# Shaping a minibinder against a PucR family regulator

The target is a PucR family transcriptional regulator from an unclassified Paenibacillus, possibly a single domain of the full protein. Its binding site is largely helical, combining hydrophobic side chains with several acidic ones.

Target sequence: MSIRQPAEDLNAFMAEVFEPLQPAKGQTGGLEETLMTYMACGGSAVQAAAALHIHINTLYQRIHKIEEILGMSLSNQEHLLHLQLVCYLKQTYRSS

Starting binder, 84 residues: NAGLVRAVKRILKKLKKPIKKIIKKTKSKKKKKEIRALLAKLTAGFQEVLKKIDGMTKDEIVKELAKIIIKEFNKIKAVLKRND

Co-folded model of the target and the binder:
């Protein structure tokens, strides 16, 4: 019998970061997109805000919200490397 | 660089948990043994990065860890899908 076990997949490791960032109740999300874009821009808030077509203060508010939701800090090198890896895996890993 | 070392070790710890759960749920003795060997390969791969970490950029660390992770998790999936 072939049984899929998503909780035992690499997607589950990534989902620990991205699932809490999903929008609630009609909110036009973007926390996941913001994190992905921020990391792709090398941690440049200015470049990330431009790429997302939002004001810089909105970007900082979203970053702060991401940190709050995840219980992490982007100024903490351990947390930053973890998030960089997860974002890179989401970009490059093709799981069914 | 002590922060990067701690980060790599923490990531490994987080990856080991789901693999250990897979081993516990796996009924086949042969598959358990194979998945334990793959866990050891994942661990060894992370340890090789730690040995070289002072000479690596953050981008290189991320890409090398990702390569190791994808490789070993795909092998674990293949073991689980195999009919024995």
């Amino acid at each position: 019998m072939s049984i899929r076990q998503p909780a035992e997949d690499l997607n589950a490791f990534m989902a620990e970061v991205f699932e809490p960032l999903q929008p609630a109740k009609g909110q036009t999300g973007g926390l996941e997109e913001t994190l992905m874009t921020y990391m792709a821009c090398g941690g440049s808030a200015v470049q990330a805000a431009a790429a997302l077509h939002i004001h810089i203060n909105t970007l900082y508010q979203r970053i702060h919200k991401i940190e709050e939701i995840l219980g992490m800090s982007l100024s903490n090198q351990e947390h930053l490397l973890h998030l960089q890896l997860v974002c890179y895996l989401k970009q490059t890993y093709r799981s069914s | 660089n002590a922060g990067l070392v701690r980060a790599v070790k923490r990531i490994l710890k987080k990856l080991k948990k789901p693999i250990k759960k897979i081993i516990k749920k796996t009924k086949s003795k042969k598959k358990k043994k194979e998945i334990r060997a793959l866990l050891a390969k994942l661990t060894a791969g992370f340890q090789e990065v730690l040995k070289k970490i002072d000479g690596m950029t953050k981008d290189e660390i991320v890409k090398e860890l990702a390569k190791i992770i994808i490789k070993e998790f795909n092998k674990i999936k293949a073991v689980l899908k195999r009919n024995d």

Binder helix 1 runs past target E78, L81, H82 and F13, while helix 3 lies against target L10, L85, Y88 and L89. All structures and effects described here are computed predictions, with no experimental measurement behind them. Each design edits the current lead, initially the starting binder, and is compared with it.

## Helix 1 and its neighbors on helix 3

For R10→Y, the predicted binding outlook is neutral. Binder R10 forms a salt bridge with target E78, whereas tyrosine rests against target H82. The new contact may offset the lost charge pair, or that pair may contribute little.

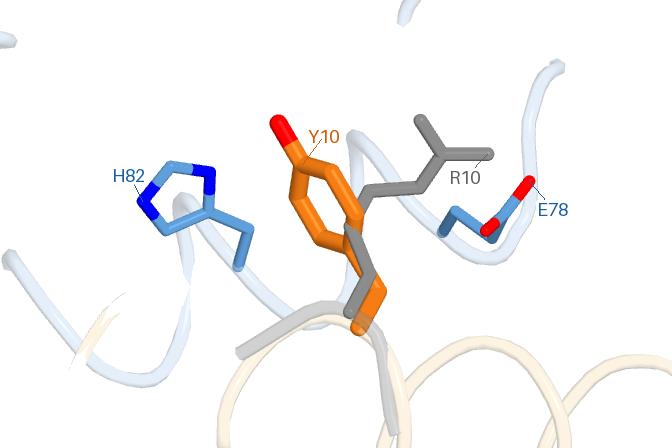
R10→Y beside target E78 and H82, with the old side chain gray, the new one orange and target residues blue. The close-ups each come from a single predicted structure, whose polar contacts are dashed; the text goes by what most predictions agree on, which may be fewer bonds.

After A7→R/L15→V/K63→V, predicted binding deteriorates sharply. The small alanine on helix 1 sits against target E78 and L81; arginine exchanges L81 for a hydrogen bond to target H82. V15 still meets target F13, but V63 on helix 3 loses target Y88. Crowding at binder position 7 is a plausible cause, though the edits are not separated.

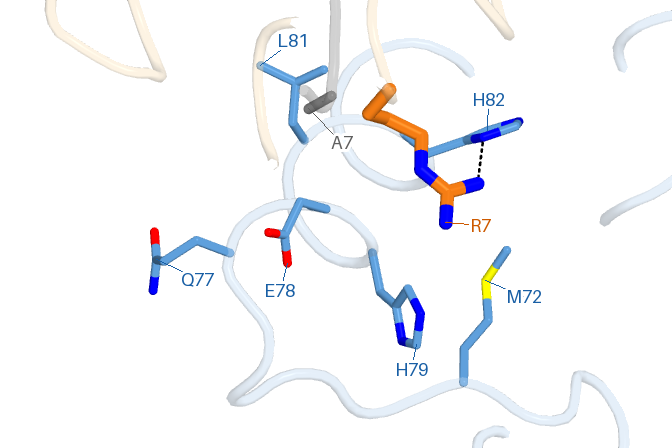
A7→R among target E78, H79, L81 and H82.

Against the current lead, I11→M/K58→Y/K77→H likely loses on binding. M11 extends to target F13, and Y58 on helix 3 makes hydrogen bonds to target Q84 and the L81 backbone. H77 gives up faint contacts. Meanwhile, binder L4 and I61 both lose target L81, so the additions may come at the expense of existing packing.

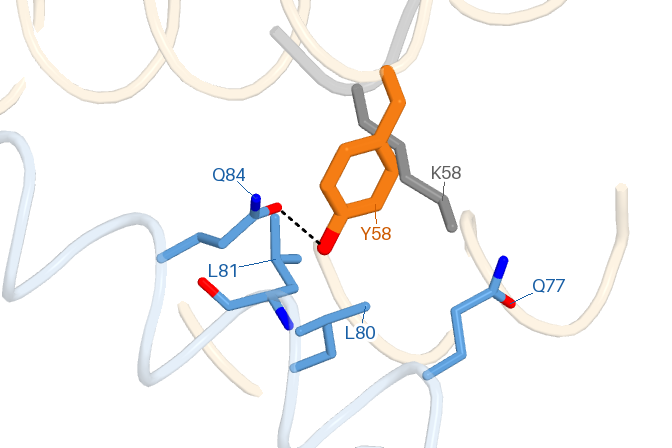
K58→Y with target Q77, L80, L81 and Q84.

The P18→L variant's predicted affinity is higher than that of the current lead. Proline makes no lasting target contact, while leucine reaches target D9. Proline also interrupts helical hydrogen bonding, so replacing it may steady helix 1. This design becomes the current lead.

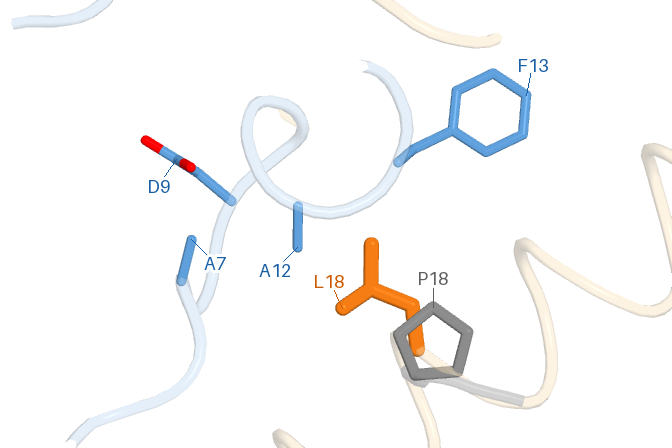
P18→L near target A7, D9, A12 and F13.

## The far end of helix 3 and the opposing helix

L80→Y has a likely neutral binding outlook. Neither side chain holds a contact with the target, suggesting that this position near the binder's C terminus lies outside the working interface.

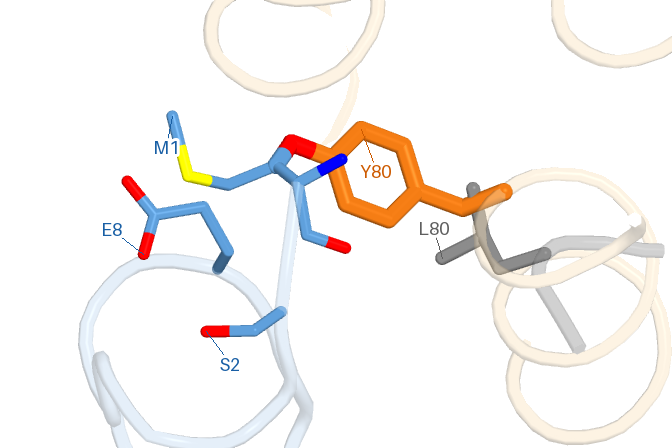
L80→Y with target M1, S2 and E8.

Modelled binding deteriorates after F73→Y. Both rings lie against target D9 and L10, although binder K14 loses target F13 in the variant. The contacts offer no clear explanation; the added hydroxyl may be costly to bury beside a leucine.

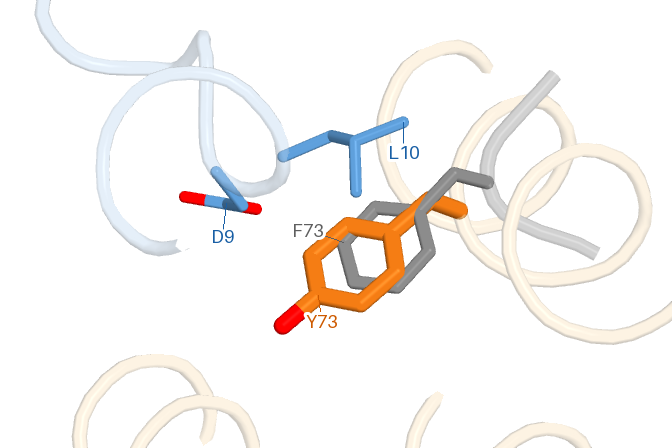
F73→Y against target D9 and L10.

Compared with the current lead, A7→G/I22→R/K77→E likely wins on binding. Glycine withdraws from target E78 and L81, while binder R6 and R10 gain packing against E78 and binder I11 gains L81. Removing a methyl group may let helix 1 settle closer.

R22 replaces a contact with target E8 by a salt bridge to target D9, suiting this acidic patch. E77 trades a hydrogen bond to target S96 for one to the target E8 backbone and touches target A7, despite lying near E8's like charge. No edit can be credited alone, and all three pass into the new current lead.

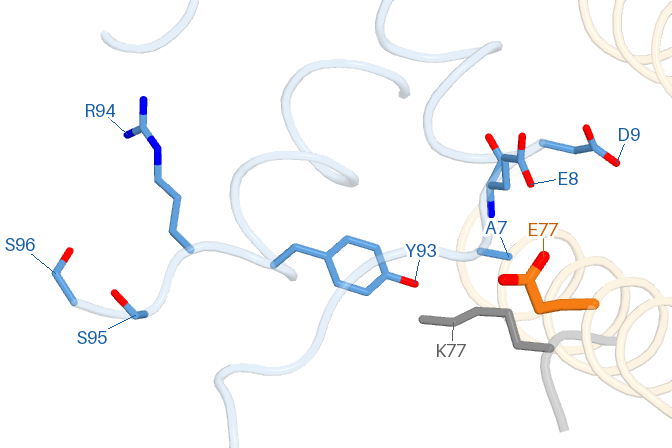
K77→E with target A7, E8, D9 and S96.

## The hydrophobic center

Predicted affinity is much lower for L15→Y/V62→S/I70→W than for the current lead. Y15 adds target L10 to its F13 contact. On helix 3, however, S62 loses target Y88, and W70 leaves target L89 for R4 and Y93. Giving up these central hydrophobic contacts may explain the loss, with each edit's share unknown.

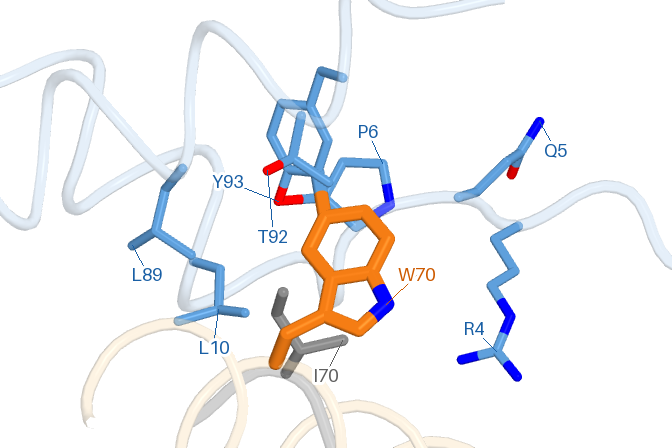
I70→W among target R4, L10, L89 and Y93.

The binding outlook for I11→W is likely negative. Isoleucine fits against target L81, H82 and L85. Tryptophan drops L81, reaches target F13, V86 and L89, and hydrogen bonds to H82. Yet binder R10, K14 and I61 each lose packing, suggesting that the large ring disturbs its neighbors. Touching more of the target does not guarantee a better fit.

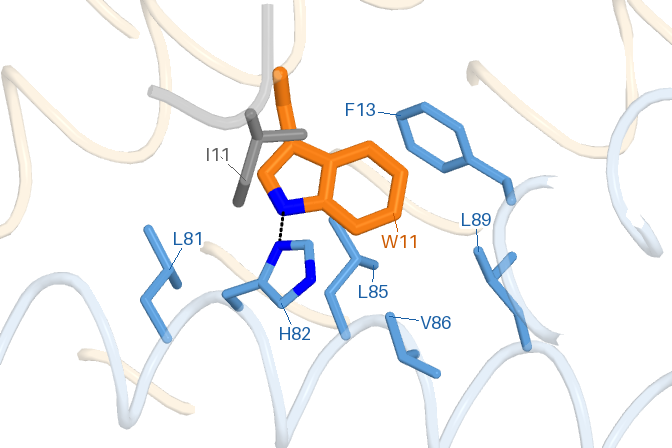
I11→W among target F13, L81, H82, L85, V86 and L89.

Predicted binding remains comparable after L15→V. The shorter side chain keeps target F13, although binder L18 and I69 lose contacts. This makes L15→V a less likely culprit in the earlier design that combined it with A7→R and K63→V.

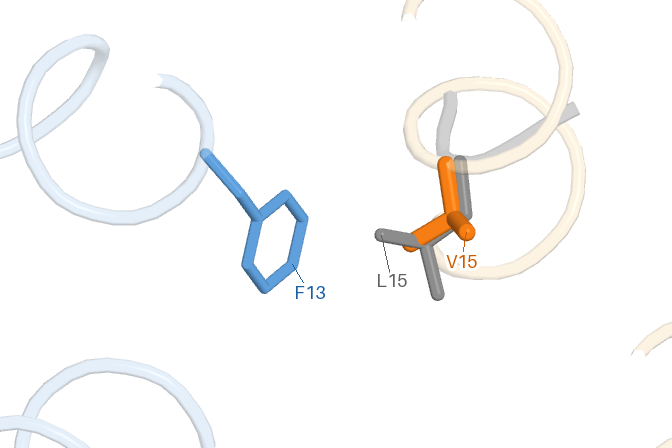
L15→V beside target F13.

## Rims of the interface

Against the current lead, R10→T/K58→L/N74→D likely ties on binding. T10 replaces the salt bridge to target E78 with a hydrogen bond. L58 settles against target L80, L81 and Q84, where lysine has only glancing contacts, and D74 pairs with target R4. These sensible pairings bring no net gain, so the lead stays.

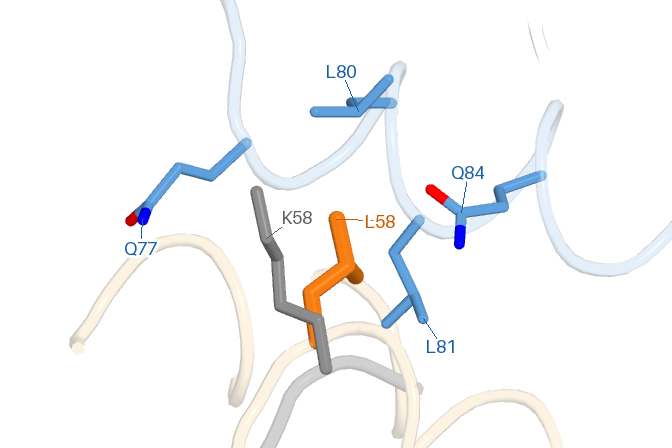
K58→L with target Q77, L80, L81 and Q84.

The L15→E variant's expected affinity is about the same as the current lead's. Glutamate still touches target F13, and the losses at binder L18 and I69 resemble those with valine. Tolerance of a charge suggests that this position is partly exposed.

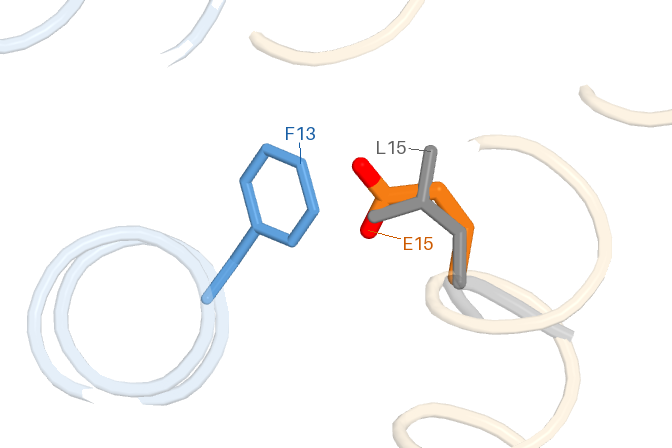
L15→E beside target F13.

For R6→W/V62→I/L65→M, the modelled binding outlook is neutral. W6 stays against target E78 without a salt bridge. I62 retains target Q84, L85 and Y88 and adds L81, while M65 reaches target L81 and L85. Binder I61 loses L81, so the larger side chains may simply redistribute the packing.

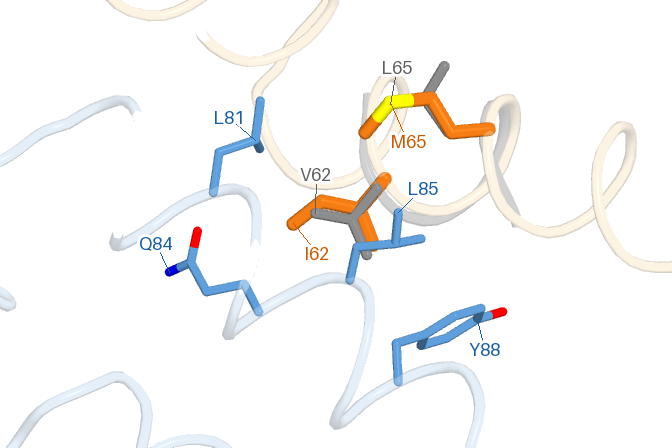
V62→I/L65→M against target L81, Q84, L85 and Y88.

## Around target Q77 and E78

Computed binding deteriorates greatly after G7→H/R10→N/R22→N. Histidine fills the space left by glycine, hydrogen bonding to target H82 and the E78 backbone. The asparagines give up the salt bridges to target E78 and D9, and binder I11 loses target L81 and H82. Like the earlier A7→R design, this points toward crowding at binder position 7, although the lost charges may also matter.

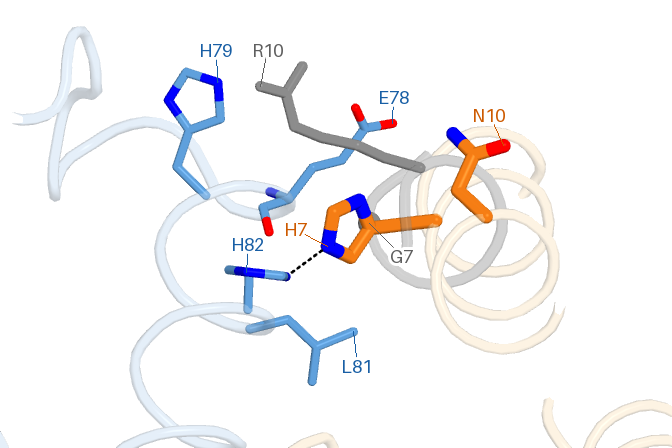
G7→H/R10→N with target E78, H79, L81 and H82.

G3→E/L4→N/K58→L likely ties with the current lead on binding. At the start of helix 1, E3 leans on target Q77, and N4 swaps target L81 for a hydrogen bond to Q77. L58 again covers target L80, L81 and Q84. Binder R10 loses target E78, further suggesting that this salt bridge is dispensable.

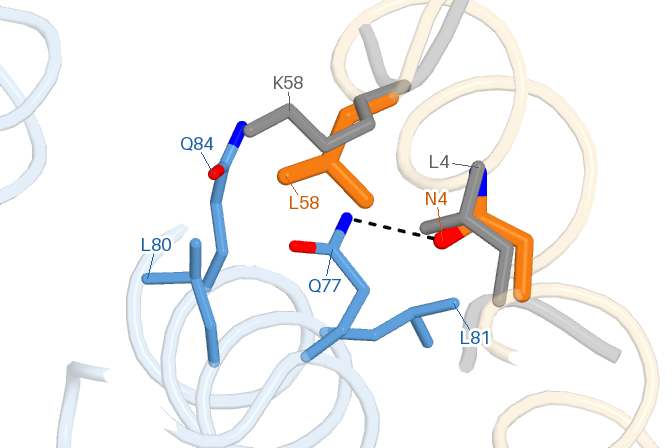
L4→N/K58→L with target Q77, L80, L81 and Q84.

Predicted affinity for L4→P is similar to that of the current lead. Proline only grazes target L81, so the leucine's contact appears to contribute little. Proline is also generally easier to accommodate in a helix's first turn than in its middle.

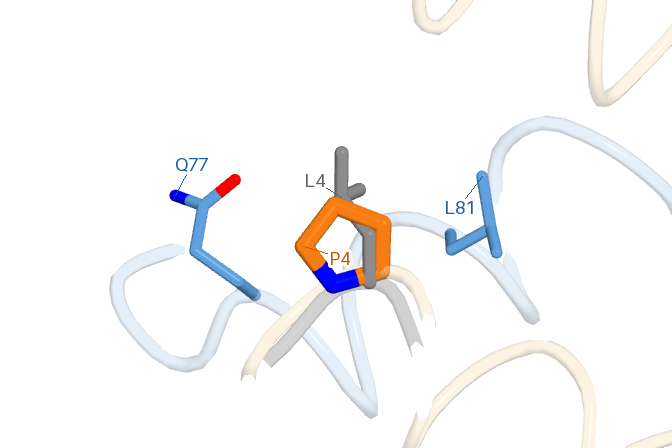
L4→P near target Q77 and L81.

## Along both contact helices

N74→H has a likely neutral binding outlook. Asparagine on helix 3 brushes target R4, A7 and Y93, and histidine brushes only A7. Neither seems engaged enough to matter.

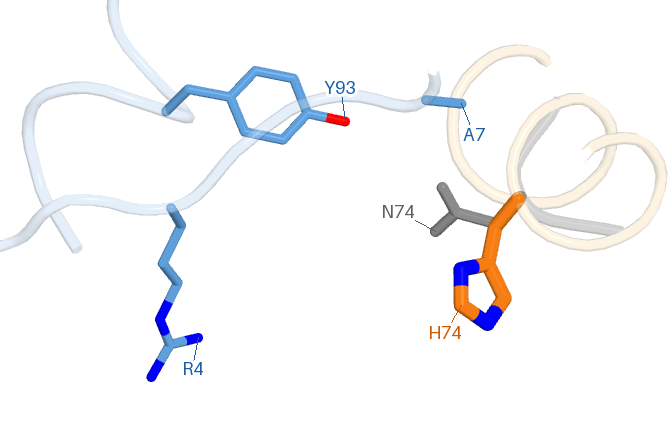
N74→H with target R4, A7 and Y93.

After R6→K/I11→G/L15→R, predicted binding deteriorates severely. The binder cannot be placed reliably, so its new contacts are unknown. Glycine removes the side chain that meets target L81, H82 and L85 and can destabilize a helix. That makes it the leading suspect, though the edits beside target E78 and F13 may contribute.

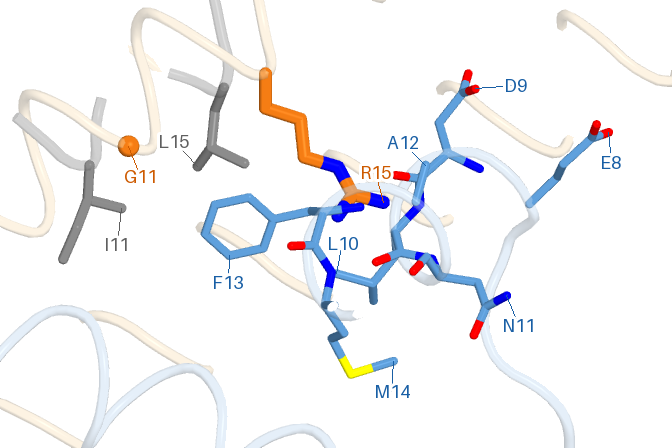
I11→G/L15→R, laid onto the earlier design's pose, with target D9, L10, F13 and M14.

Against the current lead, R10→K/N74→W/L80→N likely ties on binding. Lysine preserves the salt bridge to target E78. W74 only skims target M1 and A7, and N80 makes no persistent contact. A conserved charge and two peripheral changes are consistent with the small effect.

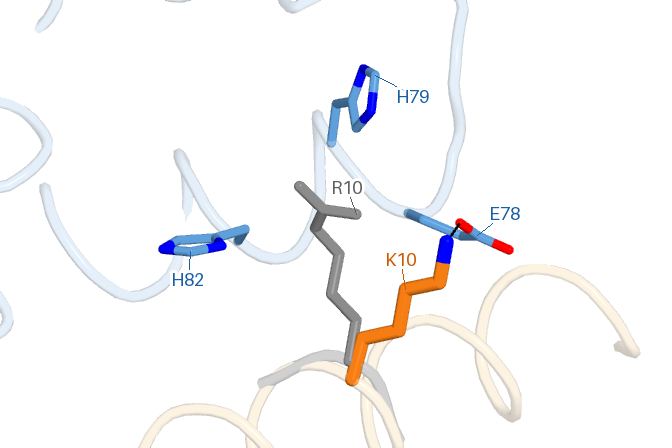
R10→K with target E78, H79 and H82.

## What the target wants from a binder

The best design overall carries A7→G/P18→L/I22→R/K77→E. Its modelled interface is confident, and it is predicted to bind far better than the starting binder.

Final sequence: NAGLVRGVKRILKKLKKLIKKRIKKTKSKKKKKEIRALLAKLTAGFQEVLKKIDGMTKDEIVKELAKIIIKEFNKIEAVLKRND

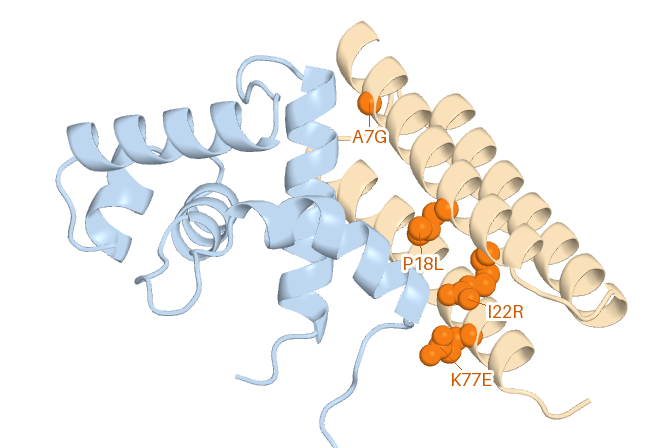
The final complex, with the target pale blue, the binder pale orange and side chains that differ from the start as orange spheres.

The predictions favor a hydrophobic center with carefully sized side chains. Binder I11 suits target L81, H82 and L85; designs with methionine, tryptophan or glycine there all fare worse. On helix 3, they favor valine or isoleucine at 62 against target Y88, and phenylalanine over tyrosine at 73 against target L10. Binder A66, I69 and I70 complete this surface over target L10, L85, Y88 and L89, though none is tested alone.

Along helix 1, the predictions favor leucine over proline at 18. They also favor glycine at 7 together with R22 facing target D9 and E77 near the target E8 backbone, a combination supported only as a group. Binder positions 4, 10, 15, 74 and 80 accept varied chemistry with little predicted change.

The predictions argue against bulk at binder position 7, enlarging or removing the side chain at 11, and sacrificing contact with target Y88 and L89. An extra hydrogen bond or contact appears to be a poor trade when it displaces the packing around it.